# Design review: a nanobody against a Gammaproteobacterial glutaredoxin-family protein

## The site and the starting design

The target was a glutaredoxin family protein from Gammaproteobacteria, possibly one domain of a longer chain. The binder was a nanobody. Both are numbered sequentially along the chains shown, so the nanobody numbers do not follow an antibody scheme.

Target sequence: MTRRLTVYVRSGCHLCDDMLQALAEWRSQRAFELDVVDILGKPELESAWGTKIPVLAAEGREICHYYLDPLALEQYIGSA

Starting nanobody sequence: EVQLVESGGGLVQAGGSLRLSCVASGITIEDSALAWYRQPPGNERDWVATIFKDLISYADSVKGRFTVSRDNAKNTLYLQMNSLEPEDTATYYCWDLNGAIWGQGTLVTVSS

This is the structural model for those sequences.
Amino acid sequence: MTRRLTVYVRSGCHLCDDMLQALAEWRSQRAFELDVVDILGKPELESAWGTKIPVLAAEGREICHYYLDPLALEQYIGSA
Amino acid sequence: EVQLVESGGGLVQAGGSLRLSCVASGITIEDSALAWYRQPPGNERDWVATIFKDLISYADSVKGRFTVSRDNAKNTLYLQMNSLEPEDTATYYCWDLNGAIWGQGTLVTVSS
């Protein structure tokens, strides 16, 4: 089963660059789908995630934020 | 349907330059998270660069030599490759991070 992840980012965010790079590297080795969502101009998303971006989430739940957590991601993908 | 078509590959001598193109349909380049990957002969596919809006990053092996850019009017992603080295020899792919389908890629061969 292919998992679907969402990463919340904001333009001008250096940590967001790092998170996207890490996810792209992981994606070359592991199958998952990814939604990349810019929270700018979306008040509900800014309220939910704005102080924590970048946030990696799935099914409405945070997997990690600021930095990619390889153990948390592996546990989520491997729990399929 | 989403379709990404790579072009611009070829044979180039070390120290040379090439610009690869990736023409998209079914998605809007401006709104998409896109990446360049490459697959050296007999090896696994490696990440090269990612672009989403103003968020741009490069693999350490290409930083300072490769530049990603896009032309939103042509819905086209570019990879400018300068100071090419033999280890840059690979089939290069663009990929929509939201999708799952690889194109056929474009072969770049760098001779010494």

All structures and outcomes here were computed, not measured; the binding effects are model predictions, and experiments could show something different.

The target site combined a helical face (D17, L20, Q21, A24, E25, R27, S28, Q29) with strand residues (R4, V9, E33, L34, D35, V36, D38) and the loop residues T2, A31 and F32. It therefore offered greasy patches edged by both acidic and basic side chains.

In the starting model, the binder's framework residues Y37 and W47 covered the helix around A24, while A33 in CDR1 touched V36. In CDR2, F52 lay against V9, V36 and D38, K53 formed a salt bridge with D38, and L55 sat among V9, S11, C16, D17 and L20. In CDR3, W95 rested on R27 and N98 hydrogen-bonded to the backbone of V36. Each variant below was built on the incumbent, the best design at that point.

## CDR2 and CDR3 over the central patch

The first variant combined F52->Y in CDR2 with L97->D in CDR3. F52 contacted the target's V9, V36 and D38; L97 had only slight contact with A24 and L34. The pair was far inferior by the score, and the starting design remained the incumbent. The model could not place either new side chain reliably. A plausible reason is that both substitutions brought polarity to a largely apolar area, aspartate adding a charge as well, but the pair does not show which one mattered more.

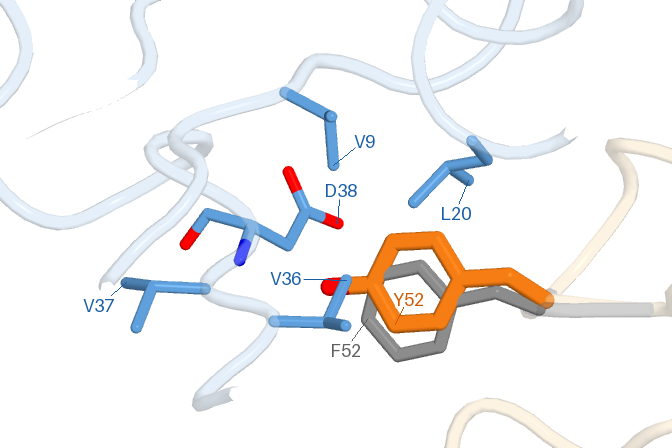
F52->Y laid onto the earlier design's pose, near target residues V9, V36 and D38; the old side chain is gray, the new one orange and the target's residues blue. In every panel, a dashed line is a polar contact in that particular model; the text counts only contacts that most of the models share.

The next variant carried L55->E and I56->T, both in CDR2. L55 filled the pocket lined by V9, S11, C16, D17 and L20 on the target, and I56 hydrogen-bonded through its backbone to D17. This was a much poorer predicted binder, so the incumbent stayed. No trustworthy placement emerged for the new residues. Glutamate probably suited the spot badly because it swapped an apolar side chain for a negative one close to the target's D17; the share due to I56->T is unknown.

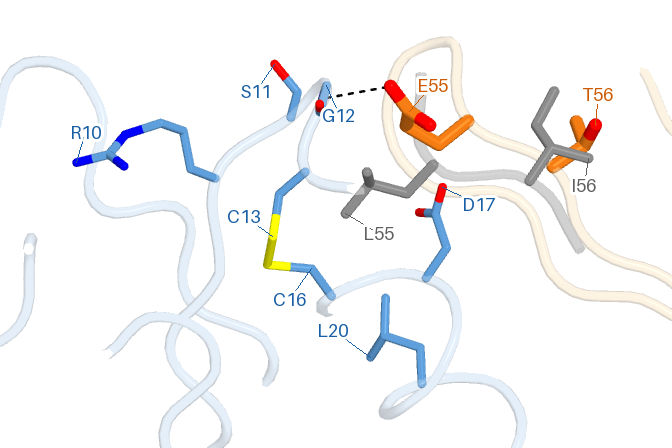
L55->E and I56->T, with target residues S11, C16, D17 and L20 among those drawn.

W95->Q and N98->L were then tried together in CDR3. W95 had lain on the target's R27, and the N98 side chain had hydrogen-bonded to the backbone of V36. The modelled interaction became weaker, and the pair was not kept. The new contacts could not be read with confidence. Leucine's side chain cannot form hydrogen bonds, so losing the N98 link may have contributed, though W95->Q was not tested separately.

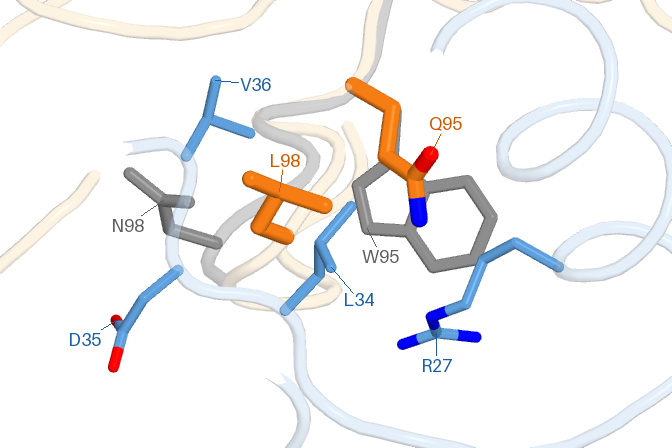
W95->Q and N98->L laid onto the earlier design's pose, near target residues R27, L34, D35 and V36.

Another pair joined L55->D in CDR2 to N98->S in CDR3. The incumbent still had L55 in its pocket beside D17 and N98 bonded to the backbone of V36. The variant was predicted to weaken binding greatly and was set aside. Neither new side chain had a dependable position. Aspartate, like glutamate, would put negative charge near D17, which may explain part of the loss; the pair leaves the effect of N98->S open.

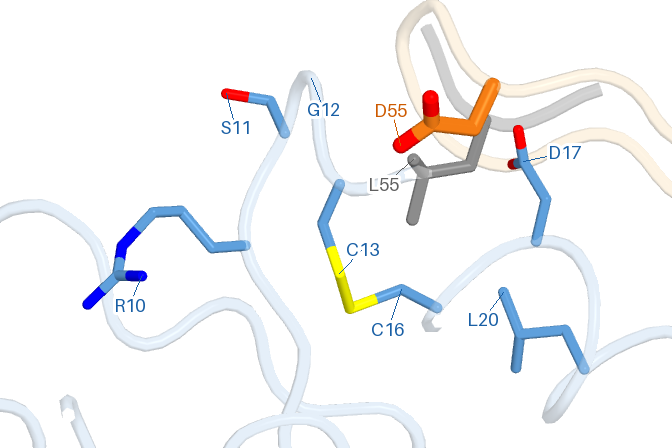
L55->D laid onto the earlier design's pose, with target residues S11, C16, D17 and L20 among those drawn.

## The CDR3 loop beside R27 and L34

G99->N was a single substitution in CDR3, where G99 only grazed the target's R27. It proved far inferior by the score, and the incumbent was unchanged. The asparagine had no reliable modelled position, and the slight contact made by G99 does not explain so large a drop.

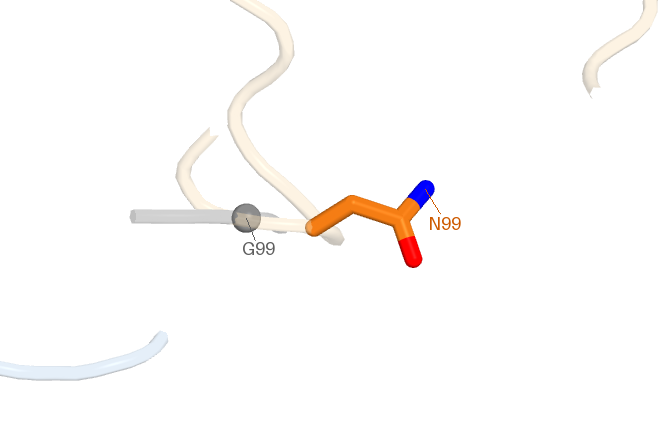
G99->N in CDR3, with no target residue close enough to be drawn.

N98->S was next tested alone, with N98 still holding the backbone of V36 through its side chain. This variant was a better predicted binder and became the incumbent. The bond to V36 gave way to others: the backbone of S98 bonded to R4 and to the backbone of L34, L97 made its own backbone pairing with L34, and the backbones of D96 and L97 reached R27. Serine's smaller size may have let the loop settle closer to the target.

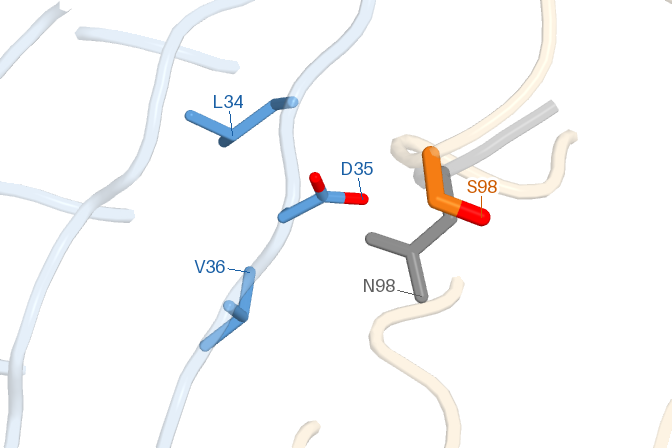
N98->S in CDR3, near target residues L34, D35 and V36.

## CDR2 along the helix, from S11 to Q21

S57->N altered a CDR2 residue that had only light contact with the target's D17 and Q21. It was inferior by the score, and S57 was retained. Asparagine did gain a hydrogen bond to Q21, but neighboring L55 lost its contact with C16. The larger side chain may have disturbed the packing beside it, at a cost the new bond did not cover.

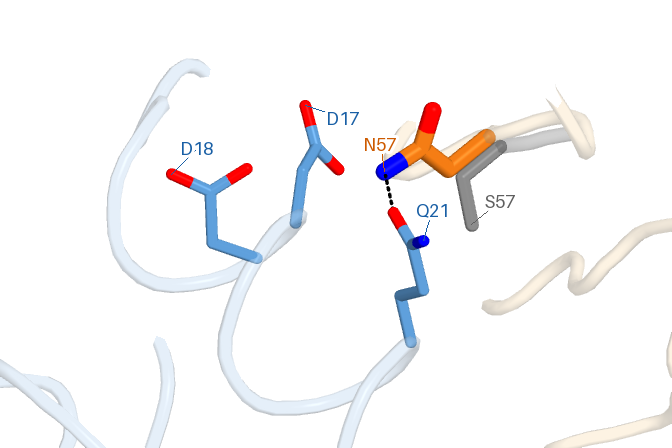
S57->N in CDR2, near target residues D17, D18 and Q21.

D54->T and L55->Q came together. D54 touched the target's S11 and hydrogen-bonded through its side chain to the backbone of G12, while L55 contacted V9, C16, D17 and L20. The predicted binding was much weaker, and the incumbent held. The model gave no firm position for either replacement. Glutamine is a polar stand-in for an apolar residue, which may have cost packing, but D54->T could also have contributed.

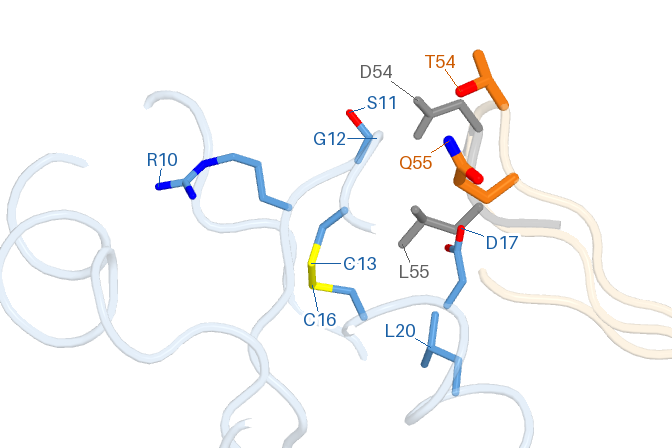
D54->T and L55->Q, with target residues S11, G12, C16, D17 and L20 among those drawn.

D54->T was also paired with D96->W in CDR3. D54 had the same contacts with S11 and G12, and D96 reached the target's R27 through its backbone. This variant, too, was far inferior by the score and was dropped. With neither new residue confidently placed, the contacts could not settle the cause; the loss of aspartate's negative charge at both positions is one possibility.

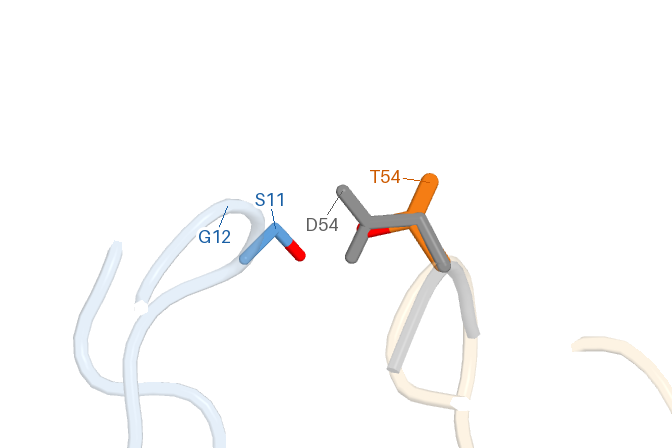
D54->T in CDR2, near target residues S11 and G12.

A histidine pair followed, D54->H and I56->H. The incumbent's D54 held S11 and the backbone of G12, and I56 bonded through its backbone to D17. The pair was a poorer predicted binder and was not carried forward. H56 kept the backbone bond to D17, whereas H54 made only faint contact with S11 and lost the link to G12. That lost link is a reasonable suspect, although the two substitutions were not separated.

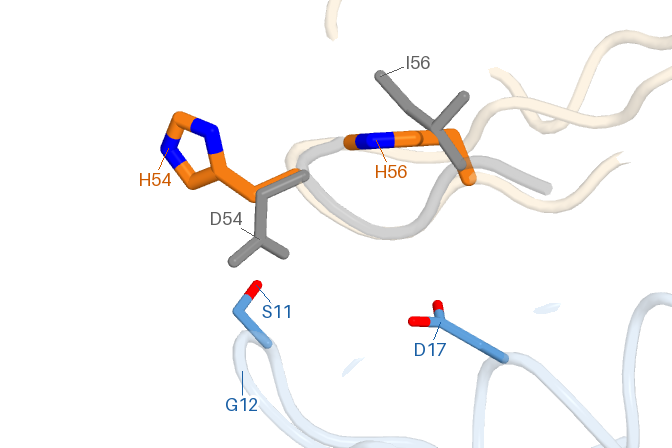
D54->H and I56->H, near target residues S11, G12 and D17.

S57->Y put a large aromatic ring where S57 had lightly touched the target's D17 and Q21. The modelled interaction became far weaker, and serine stayed. The tyrosine could not be placed with confidence. Its bulk was probably too much for a position where serine sat close to the helix.

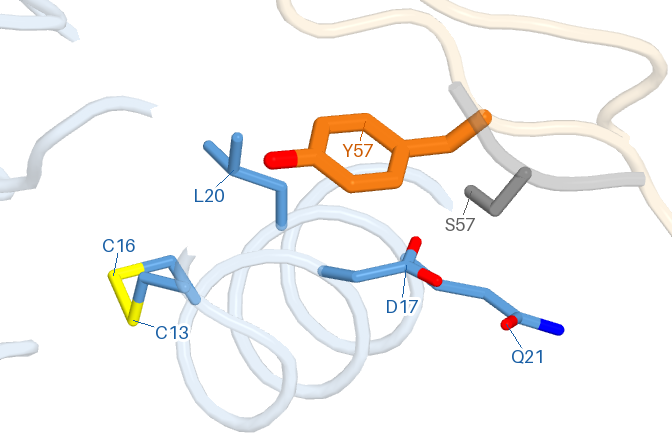
S57->Y in CDR2, with target residues C16, D17, L20 and Q21 among those drawn.

## CDR3 at E33 and CDR2 at D17

G99->Y and A100->S changed adjacent CDR3 residues. G99 bonded through its backbone to the target's R27, and A100 had slight contact with R27 and E33. The pair was superior by the score and became the incumbent. Y99 kept the backbone bond to R27, S100 hydrogen-bonded to E33, and the S98 side chain gained bonds to D35 and the backbone of L34; D96 lost its bond to R27. Serine's hydroxyl offered E33 a polar partner that alanine lacks, which may have helped, but the gain belongs to the pair.

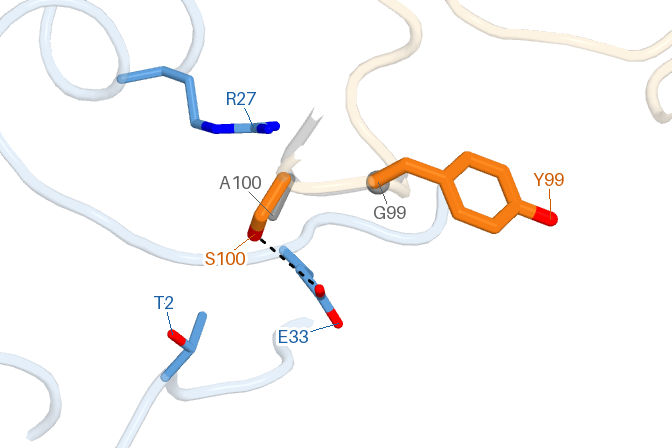
G99->Y and A100->S in CDR3, near target residues T2, R27 and E33.

L55->K was then combined with W95->Q. L55 lay against the target's V9, C16, D17 and L20, and W95 against R27. The pair was predicted to strengthen binding, and both substitutions were carried forward. K55 formed a salt bridge with D17, and Q95 hydrogen-bonded to R27. In the framework, Y37 gained contact with R27, while E44 and R45 gained contacts with Q29. There were losses as well: F52 left V9, and D54 lost both S11 and G12. Lysine's positive charge opposite D17 is a likely contributor, though the pair does not isolate it.

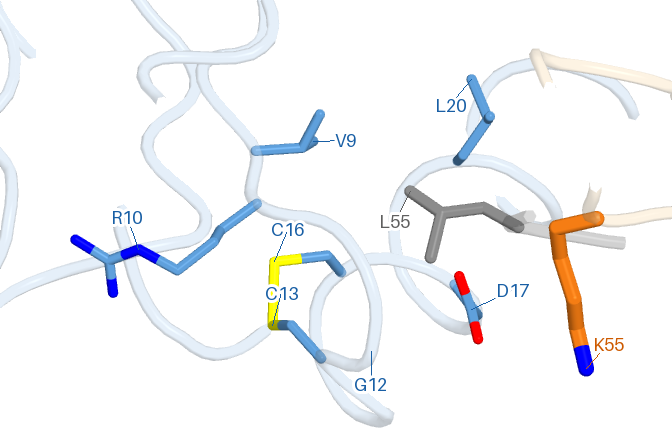
L55->K in CDR2, with target residues V9, C16, D17 and L20 among those drawn.

## The CDR2 base at L20 and the CDR3 tip

T50->S trimmed a CDR2 residue that lay against the target's L20. The variant was inferior by the score, so T50 remained. S50 had only slight contact with A24 and none listed with L20. The missing methyl group probably cost some apolar packing.

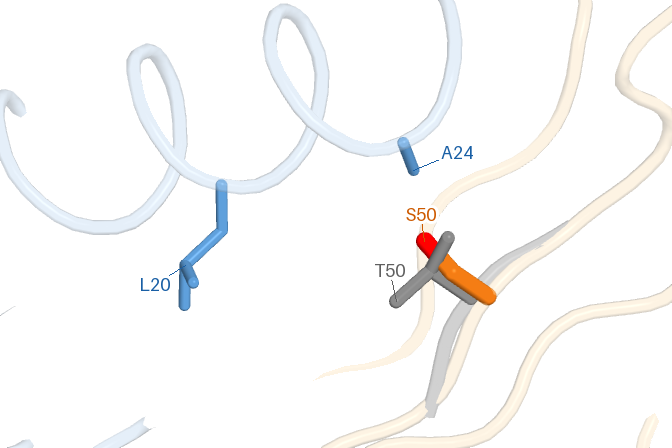
T50->S in CDR2, near target residues L20 and A24.

S100->T made the opposite change in size, adding a methyl group in CDR3. S100 had hydrogen-bonded to the target's E33 through both its backbone and its side chain. The modelled interaction grew stronger, and T100 entered the incumbent. Those bonds were no longer listed; instead, T100 lay against T2, A31, F32 and E33. The broader packing may have outweighed the lost polar contacts.

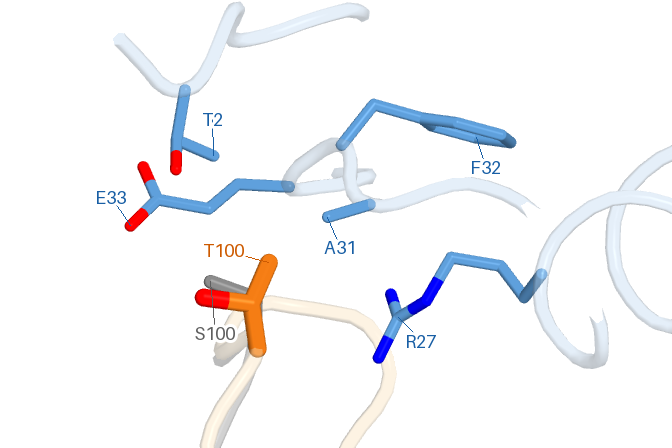
S100->T in CDR3, near target residues T2, A31, F32 and E33.

Q95->W restored the original tryptophan within the newer CDR3, replacing the glutamine bonded to the target's R27. It was a far poorer predicted binder, and Q95 stayed. The ring had no dependable placement. Tryptophan lacks glutamine's amide and is much larger, so it may not have fitted the remodelled surroundings.

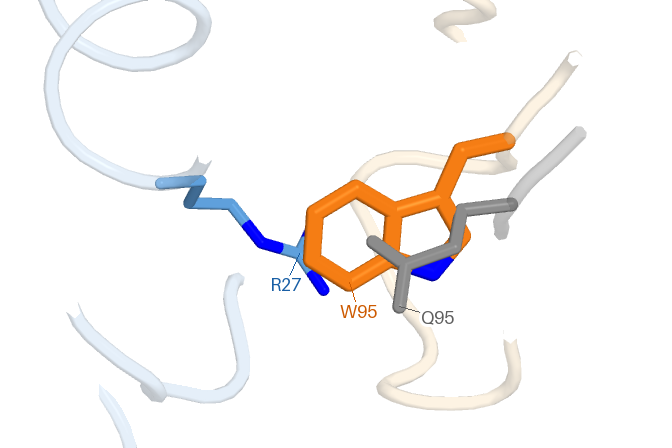
Q95->W in CDR3, near target residue R27.

S98->D addressed a well-connected CDR3 position. The backbone of S98 bonded to the target's R4 and L34, and its side chain bonded to D35 and the backbone of L34. The substitution was predicted to weaken binding greatly, and the incumbent kept serine. No reliable pose was available for D98. A negative side chain beside D35 would be expected to cause repulsion, a likely reason for the drop.

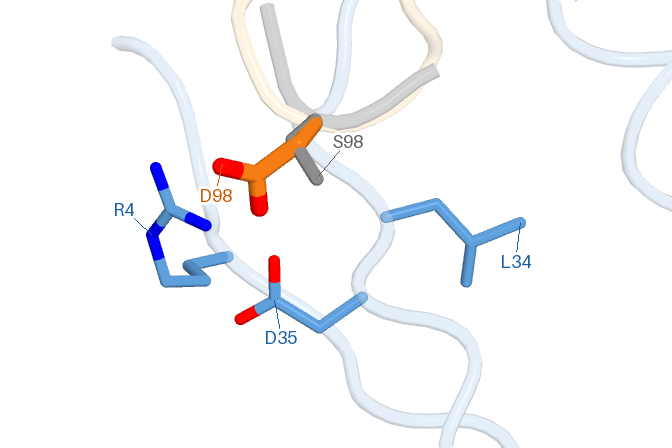
S98->D laid onto the earlier design's pose, near target residues R4, L34 and D35.

## The final design and what this target wanted

The best design overall was the variant that introduced T100. It differed from the start by L55->K, W95->Q, N98->S, G99->Y and A100->T, and it was far superior by the score.

Final nanobody sequence: EVQLVESGGGLVQAGGSLRLSCVASGITIEDSALAWYRQPPGNERDWVATIFKDKISYADSVKGRFTVSRDNAKNTLYLQMNSLEPEDTATYYCQDLSYTIWGQGTLVTVSS

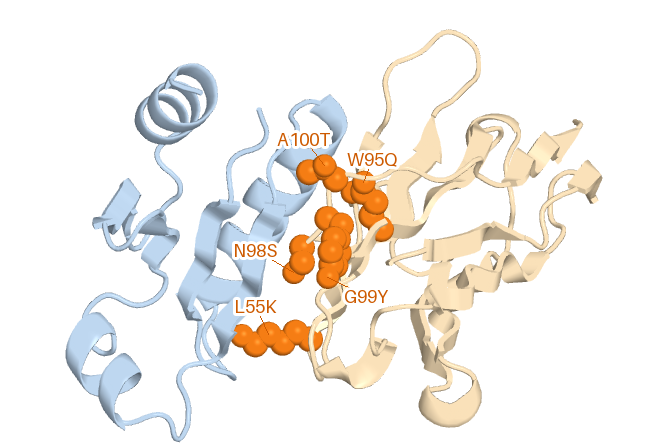
The whole final complex, with the target pale blue, the binder pale orange and the side chains that differ from the start shown as orange spheres.

The predictions favored a CDR3 that ran close to the target's L34 strand. Position 98 carried much of that contact and favored a small, uncharged polar residue: serine improved on asparagine when tested alone, and aspartate beside D35 was strongly disfavored. Position 100 favored threonine over serine, with modest bulk against T2, A31, F32 and E33. Position 99 was harder to read. Asparagine did badly in an earlier background, while tyrosine was accepted alongside A100->S, so tyrosine's own value remains unproven.

At position 95, glutamine facing R27 was favored in the final setting, where a return to tryptophan was costly. Context mattered, however, since W95->Q had also been part of a losing pair.

In CDR2, position 55 faced D17. Lysine was present in a winning pair and made a salt bridge there, while glutamate, aspartate and glutamine all appeared in variants that fared much worse. The predictions thus favored positive charge at this spot and gave good reason to avoid negative charge, although no substitution at 55 was tested alone. Position 50 favored threonine, whose methyl group suited L20, and position 57 favored small serine over asparagine or tyrosine.

Several starting residues also deserve respect. K53 kept its salt bridge with D38, and Y37 and W47 continued to cover the helix around A24. Replacing F52 together with L97, or D54 in any of its pairs, went with weaker predicted binding, though none of those residues was isolated. D54 calls for particular caution, because its listed contacts had vanished by the final design.

Overall, the predictions favored a binder that matched charge at D17 and D38, met R27 with a polar side chain and backbone bonds, and kept small or medium residues against the L34 strand. They disfavored added negative charge near D17 or D35 and excess bulk at position 57.